# Changing an antibody Fv at its interface with a DUF4352 protein

The surface that this antibody Fv covered on its target, a DUF4352 domain-containing protein from Micromonosporaceae, consisted mainly of a short helix, the loop after it and the start of a strand. The helix presented an arginine, a methionine and a tyrosine, while the loop and strand mixed acidic side chains with nonpolar ones. All structures and binding effects described here were predicted by computation, not measured in a laboratory.

Target sequence: MRGGDFEFTVNSVKCGLSKVGDEFLNVRAQGSYCQIIVTAKNVTRSAHLFNAGSTLTAQDGAGREYSPDGRAGMYGNEDAQGFLDQINPGNSVRAKVHFDVPKGTKLKSITFDAGLFTLAEDAVVTL

Starting design: VH: QVQLVQSGAEVKKPGASVKVSCKASGYTFTYDFIHWVRQAPGQGLEWMGYIYLKKGIAKYNEKFKGKATMTSDTSASTAYMELSSLRSDDTAVYYCARMGLPSLAFGYWGQGTTVTVSS VL: DIVMTQSPSTLSASVGDRVTITCKASQSVSNYLAWYQQKPGKAPKLLISDASNLQSGVPSRFSGSGSGTEFTLTISSLQPDDFATYFCQQEKSFIWTFGQGTKLEIK

Binder residues are marked VH or VL, and the others belong to the target. Numbering runs sequentially along each chain and does not follow an antibody scheme. Each mutant was made from the best design so far and compared with it.

In the starting model, VH Phe33, VH Tyr50, VH Met99, VH Leu104, VL Phe94 and VL Trp96 gathered around the target's Met74. VL Asp50 formed a salt bridge with Arg71, and VH Lys55 formed one with Glu78. VH Lys59 paired with Asp85 and hydrogen bonded to the backbone of Asp79, Ala80 and Phe83.

## The edges at CDR-L3 and CDR-H1

Aspartate in place of VL Glu91 ranked worse than the starting design. The glutamate, in CDR-L3, had no consistent contact with the target, and the mutant could not be placed on the target with confidence. The change kept the negative charge and shortened the side chain by one methylene group. The contacts did not explain why that hurt.

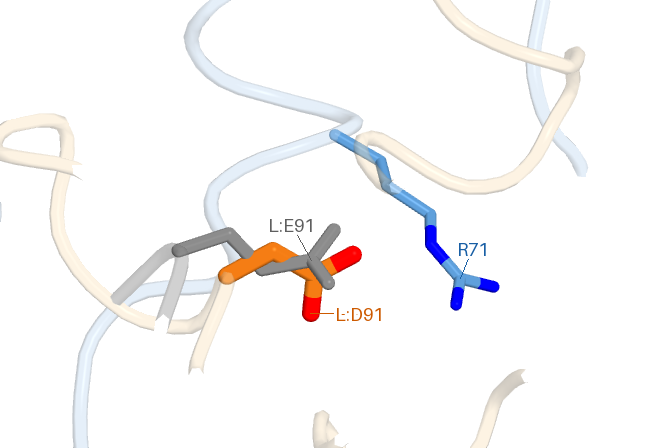
Aspartate in place of VL Glu91 is shown with the target's Arg71, with the old side chain in gray, the new one in orange and the target in blue. Here and below, any dashes link polar atoms that lie close in one sampled model; some don't hold up in repeat predictions, and the text doesn't count them.

Tryptophan in place of VH Tyr31, together with leucine in place of VL Ser93, weakened predicted binding. The tyrosine in CDR-H1 had rested against the target's Leu25, while the serine in CDR-L3 only grazed Asn51. No reliable pose emerged for the mutant. Both changes added bulk, so crowding was a possible cause, but neither could be blamed individually.

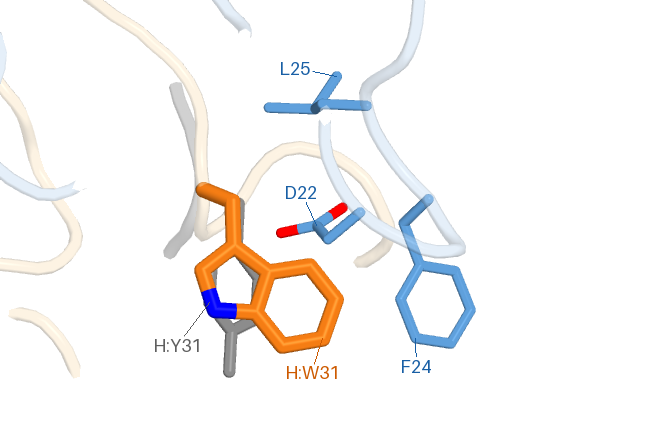
Tryptophan in place of VH Tyr31 is shown with the target's Asp22, Phe24 and Leu25.

## The helix carrying Arg71, Met74 and Tyr75

With valine in place of VH Phe33, predicted affinity decreased sharply. This CDR-H1 ring had lain against the target's Met74, and the valine mutant had no well-defined position on the target. Aromatic rings suit methionine because they offer a broad face to its polarizable sulfur and methyl group. A short, branched valine probably could not supply that surface.

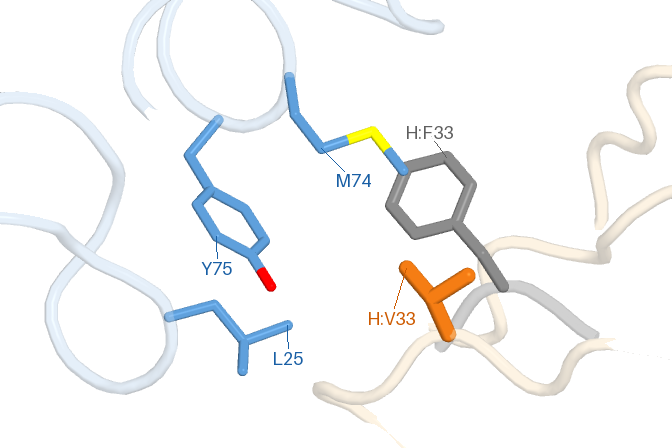
Valine in place of VH Phe33 is shown with the target's Leu25, Met74 and Tyr75.

A mutant with tryptophan in place of VH Leu101 and leucine in place of VH Pro102 scored far below the starting design. In the original CDR-H3, VH Leu101 leaned on the target's Tyr75, and VH Pro102 brushed Val27, Arg71 and Tyr75. The new complex was too uncertain to read contacts from. The large indole may not have fitted, or the loop may have needed proline's rigid backbone, and this pair could not separate the two possibilities.

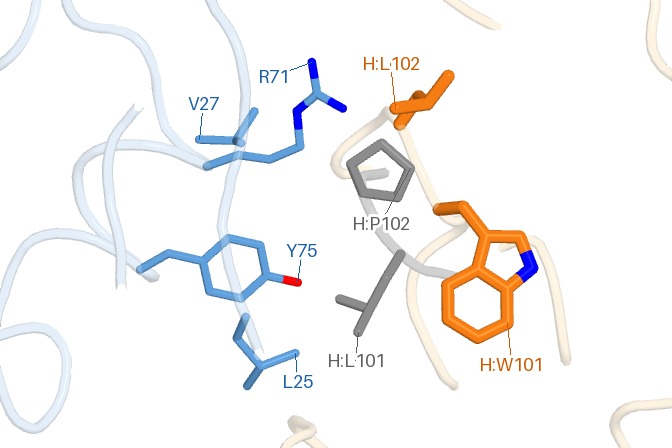
Tryptophan in place of VH Leu101 and leucine in place of VH Pro102 are shown with the target's Leu25, Val27, Arg71 and Tyr75.

Predicted binding was weaker with aspartate in place of VH Ser103. This CDR-H3 serine had made only glancing contact with the target's Arg71 and Tyr75. A carboxylate near an arginine can form a salt bridge, but the mutant gave no dependable pose to support one. Arg71 already had a partner in VL Asp50, so another acid may have gained too little to pay for shedding its water.

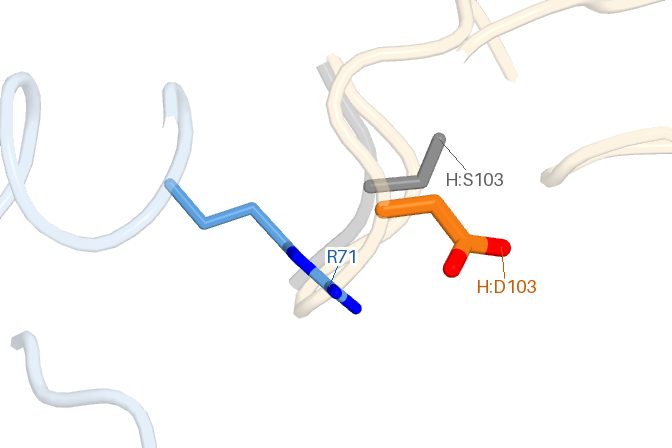
Aspartate in place of VH Ser103 is shown with the target's Arg71.

Methionine in place of VH Phe33, combined with asparagine in place of VL Asp50, ranked far worse. These changes removed both an aromatic ring beside the target's Met74 and the CDR-L2 charge that paired with Arg71, and the mutant's placement was uncertain. Methionine is nonpolar but more flexible than phenylalanine, while asparagine has roughly the shape of aspartate without its charge. Either loss could have contributed.

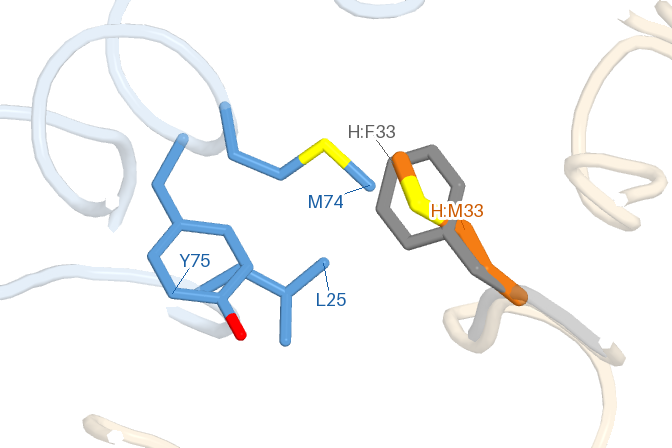
Methionine in place of VH Phe33 is shown with the target's Leu25, Met74 and Tyr75, with the mutant laid onto the earlier design's pose.

Lysine in place of VH Ser103 scored below the starting design, which remained the best design so far. A long, positive side chain replaced the serine that had skimmed the target's Arg71 and Tyr75, and no trustworthy pose resulted. Repulsion from Arg71 could not explain the aspartate result as well. An inference that fitted both mutants was that this position preferred something small and uncharged.

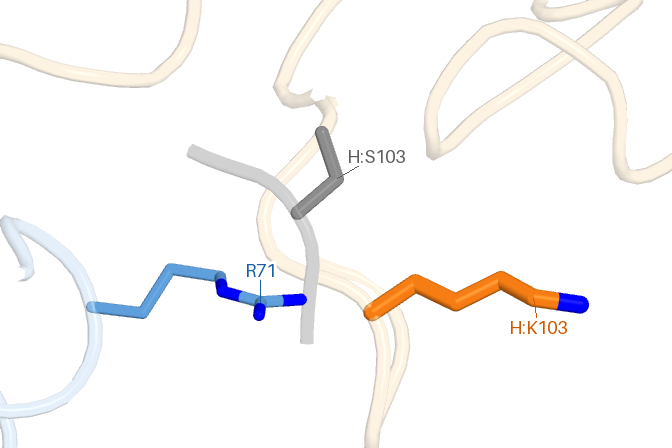
Lysine in place of VH Ser103 is shown with the target's Arg71.

## CDR-H1 beside Leu25, and the CDR-H3 backbone

With phenylalanine in place of VH Tyr31 and alanine in place of VH Gly100, predicted affinity increased greatly. The phenylalanine lay against the target's Leu25 as the tyrosine had, and neither glycine nor alanine at VH position 100 kept a steady contact with the target. The differences appeared elsewhere. VH Lys55 added a salt bridge to Asp79 and VH Pro102 settled against Tyr75, while VL Trp96 lost its contact with Met74.

Removing the hydroxyl may have suited the nonpolar Leu25. Alanine allows fewer backbone conformations than glycine and may have steadied CDR-H3. Neither change was tested alone, so the credit belonged to the pair, and both were carried forward in the new best design so far.

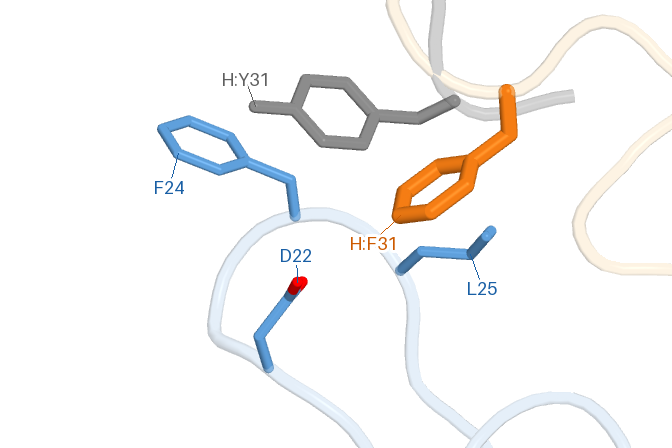
Phenylalanine in place of VH Tyr31 is shown with the target's Asp22, Phe24 and Leu25.

## VL Phe94 and the patch around Phe83

Proline in place of VL Asp50, along with valine in place of VL Phe94, ranked worse than the best design so far. The proline made no lasting target contact, so the aspartate's salt bridge to Arg71 was gone. In CDR-L3, valine still reached the target's Met74 and Phe83 but missed Ala80 and Leu84, which the phenylalanine had also covered.

The VH contacts rearranged too. VH Tyr50 gained a hydrogen bond to Asp79, and VH Tyr52 both touched and hydrogen bonded to Glu78. Meanwhile, Asp79 lost its salt bridge with VH Lys55 and its contact with VH Ile57, and VH Lys59 released the backbone of Phe83. The decline could have come from the missing charge, the smaller nonpolar side chain or both.

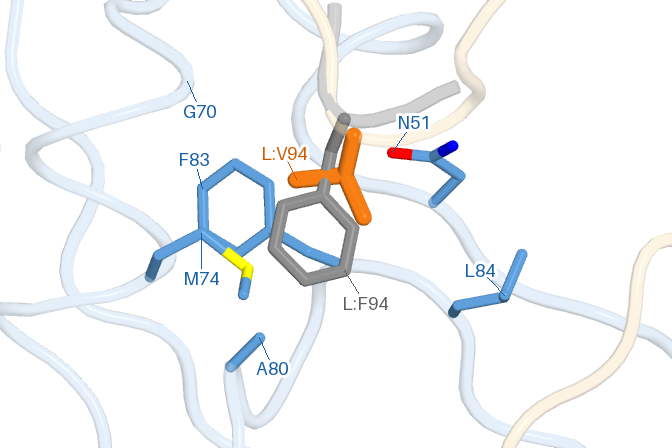
Valine in place of VL Phe94 is shown with target residues including Met74, Ala80, Phe83 and Leu84.

Methionine in place of VL Phe94 left predicted affinity essentially unchanged. It kept the contacts with the target's Met74 and Phe83, gave up Ala80 and Leu84, and picked up Gly70. Elsewhere, VH Phe31 came against Met74 and VH Pro102 lost its packing against Tyr75. A long nonpolar side chain could apparently stand in for the ring here, but with no clear gain, the phenylalanine was retained.

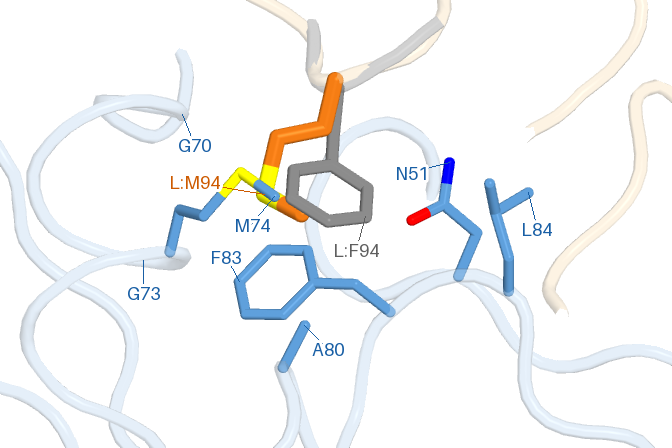
Methionine in place of VL Phe94 is shown with target residues including Gly70, Met74, Ala80, Phe83 and Leu84.

## The charges at Glu78, Asp79 and Arg71

Histidine in place of VH Lys55, paired with tyrosine in place of VL Asp50, made predicted binding much weaker. The CDR-H2 lysine had bridged the target's Glu78 and Asp79, and the aspartate had paired with Arg71. The mutant could not be positioned reliably. Histidine is shorter than lysine and mostly uncharged at neutral pH, and tyrosine is bulky and neutral, so charge pairing was probably lost at both sites.

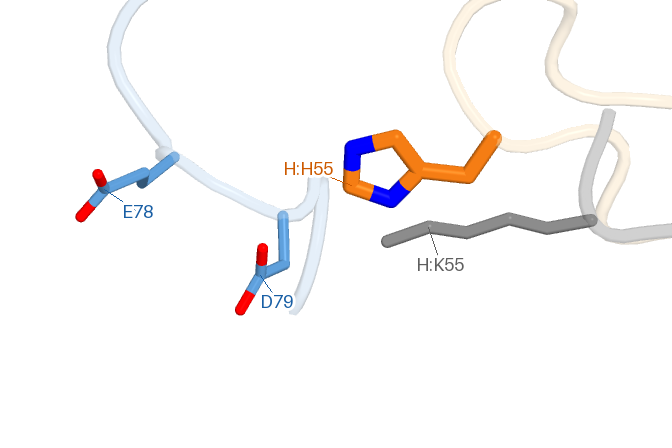
Histidine in place of VH Lys55 is shown with the target's Glu78 and Asp79.

On its own, glycine in place of VH Lys55 scored far below the best design so far. Glycine offered nothing to replace the salt bridges with the target's Glu78 and Asp79, and the Fv moved on the target. VH Trp47 came off Leu84, and VH Lys59 lost its hydrogen bonds to the backbone of Asp79 and Ala80. This suggested that the lysine helped hold CDR-H2 against the acidic loop, although glycine's flexibility may have added to the effect.

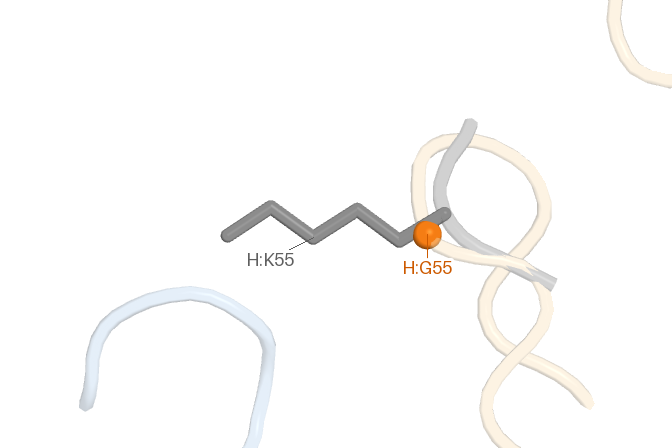
Glycine in place of VH Lys55 is shown with the old binder laid onto the new pose and no target residue close enough to be drawn.

Aspartate in place of VL Glu91, now made alongside VH Phe31 and VH Ala100, ranked better. In this background the glutamate formed a salt bridge with the target's Arg71, and the aspartate preserved it. The change was carried forward into the new best design so far.

The same change had weakened predicted binding in the starting design, where the glutamate had no steady partner. One possible reading was that a shorter, less flexible acid helped only once Arg71 was within reach. The salt bridge was present before and after, so it did not by itself explain the gain.

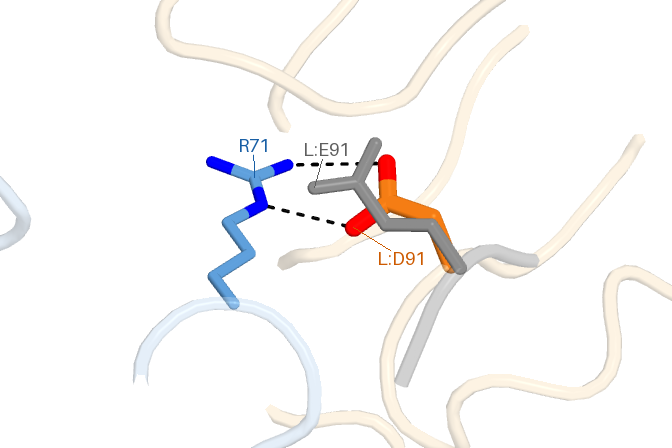
Aspartate in place of VL Glu91 is shown with the target's Arg71.

When glycine in place of VH Lys55 was combined with valine in place of VL Tyr32, predicted affinity decreased steeply. The lysine had paired with the target's Glu78 and Asp79, while the CDR-L1 tyrosine had hydrogen bonded to Asp69 and lain against Asp69 and Arg71. The mutant yielded no convincing pose. Valine lacks both the ring and the hydroxyl, but the glycine alone had already been very costly, so valine's share remained unknown.

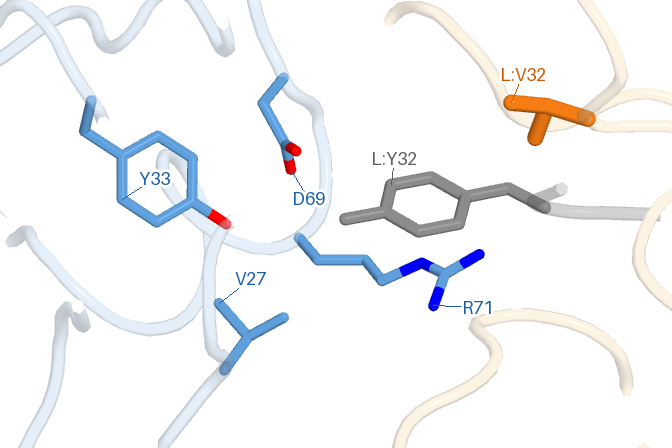
Valine in place of VL Tyr32 is shown with the target's Val27, Tyr33, Asp69 and Arg71.

Isoleucine in place of VL Asp50 ranked far worse. The aspartate had formed a salt bridge with the target's Arg71, and the mutant's position on the target was unresolved. Here the position was changed alone, and the nearby VL Asp91 did not make up for the loss. Arg71 probably needed an acid at this spot, which also fitted the poorer results of the double mutants carrying asparagine, proline or tyrosine there.

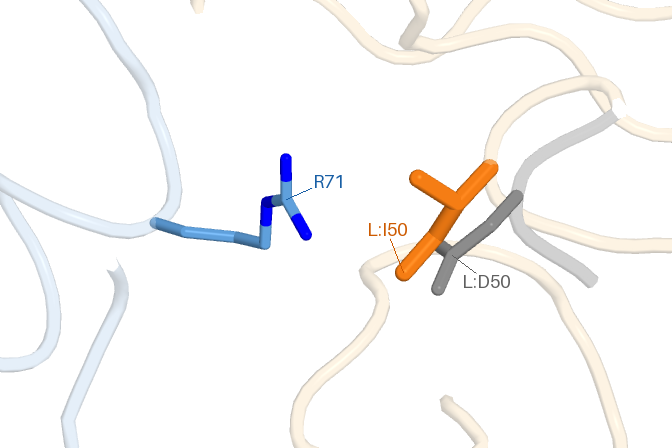
Isoleucine in place of VL Asp50 is shown with the target's Arg71.

## The interface as a whole

The best design overall carried phenylalanine in place of VH Tyr31, alanine in place of VH Gly100 and aspartate in place of VL Glu91. It ranked far better than the starting design, and its interface was predicted with moderate confidence.

Final design: VH: QVQLVQSGAEVKKPGASVKVSCKASGYTFTFDFIHWVRQAPGQGLEWMGYIYLKKGIAKYNEKFKGKATMTSDTSASTAYMELSSLRSDDTAVYYCARMALPSLAFGYWGQGTTVTVSS VL: DIVMTQSPSTLSASVGDRVTITCKASQSVSNYLAWYQQKPGKAPKLLISDASNLQSGVPSRFSGSGSGTEFTLTISSLQPDDFATYFCQQDKSFIWTFGQGTKLEIK

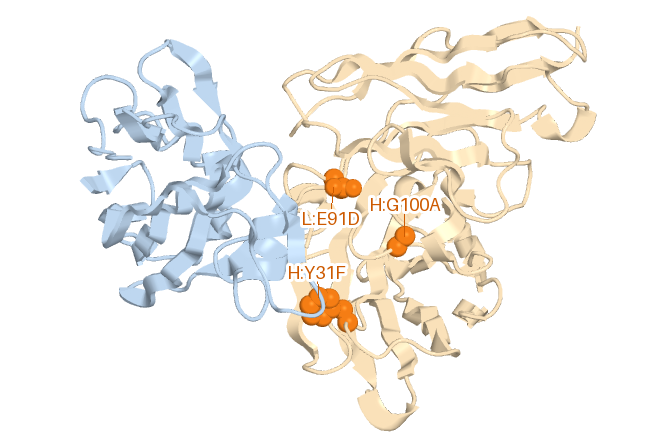
The whole final complex is shown with the target in pale blue, the binder in pale orange and the side chains that differ from the start as orange spheres.

The predictions favored a nonpolar center around the target's Met74, supplied by VH Phe33, VH Tyr50, VH Met99, VH Leu104 and VL Phe94. The ring was preferred at VH position 33, whereas methionine served about as well at VL position 94. Nearby, VH Leu101 covered Leu25 and Tyr75, the backbone of VH Pro102 hydrogen bonded to Tyr75, and VH Trp47 and VL Ile95 met Leu84. VH Phe31 and VH Ala100 were favored as a pair, perhaps indirectly, since neither was among the final model's steady contacts.

Around that center, the predictions favored complementary charges: lysine at VH position 55 for the target's Glu78 and Asp79, and aspartates at VL positions 50 and 91 for Arg71. The aspartate at VL position 91 helped only once the VH pair was present. VH Lys59 held the loop backbone and Asp85, and VL Tyr32 engaged Asp69, though no single change tested either. The changes to avoid were removing the charge from VH Lys55 or VL Asp50, shrinking VH Phe33, putting a charge at VH Ser103, and adding bulk jointly at VH Leu101 and VH Pro102 or at VH position 31 and VL Ser93.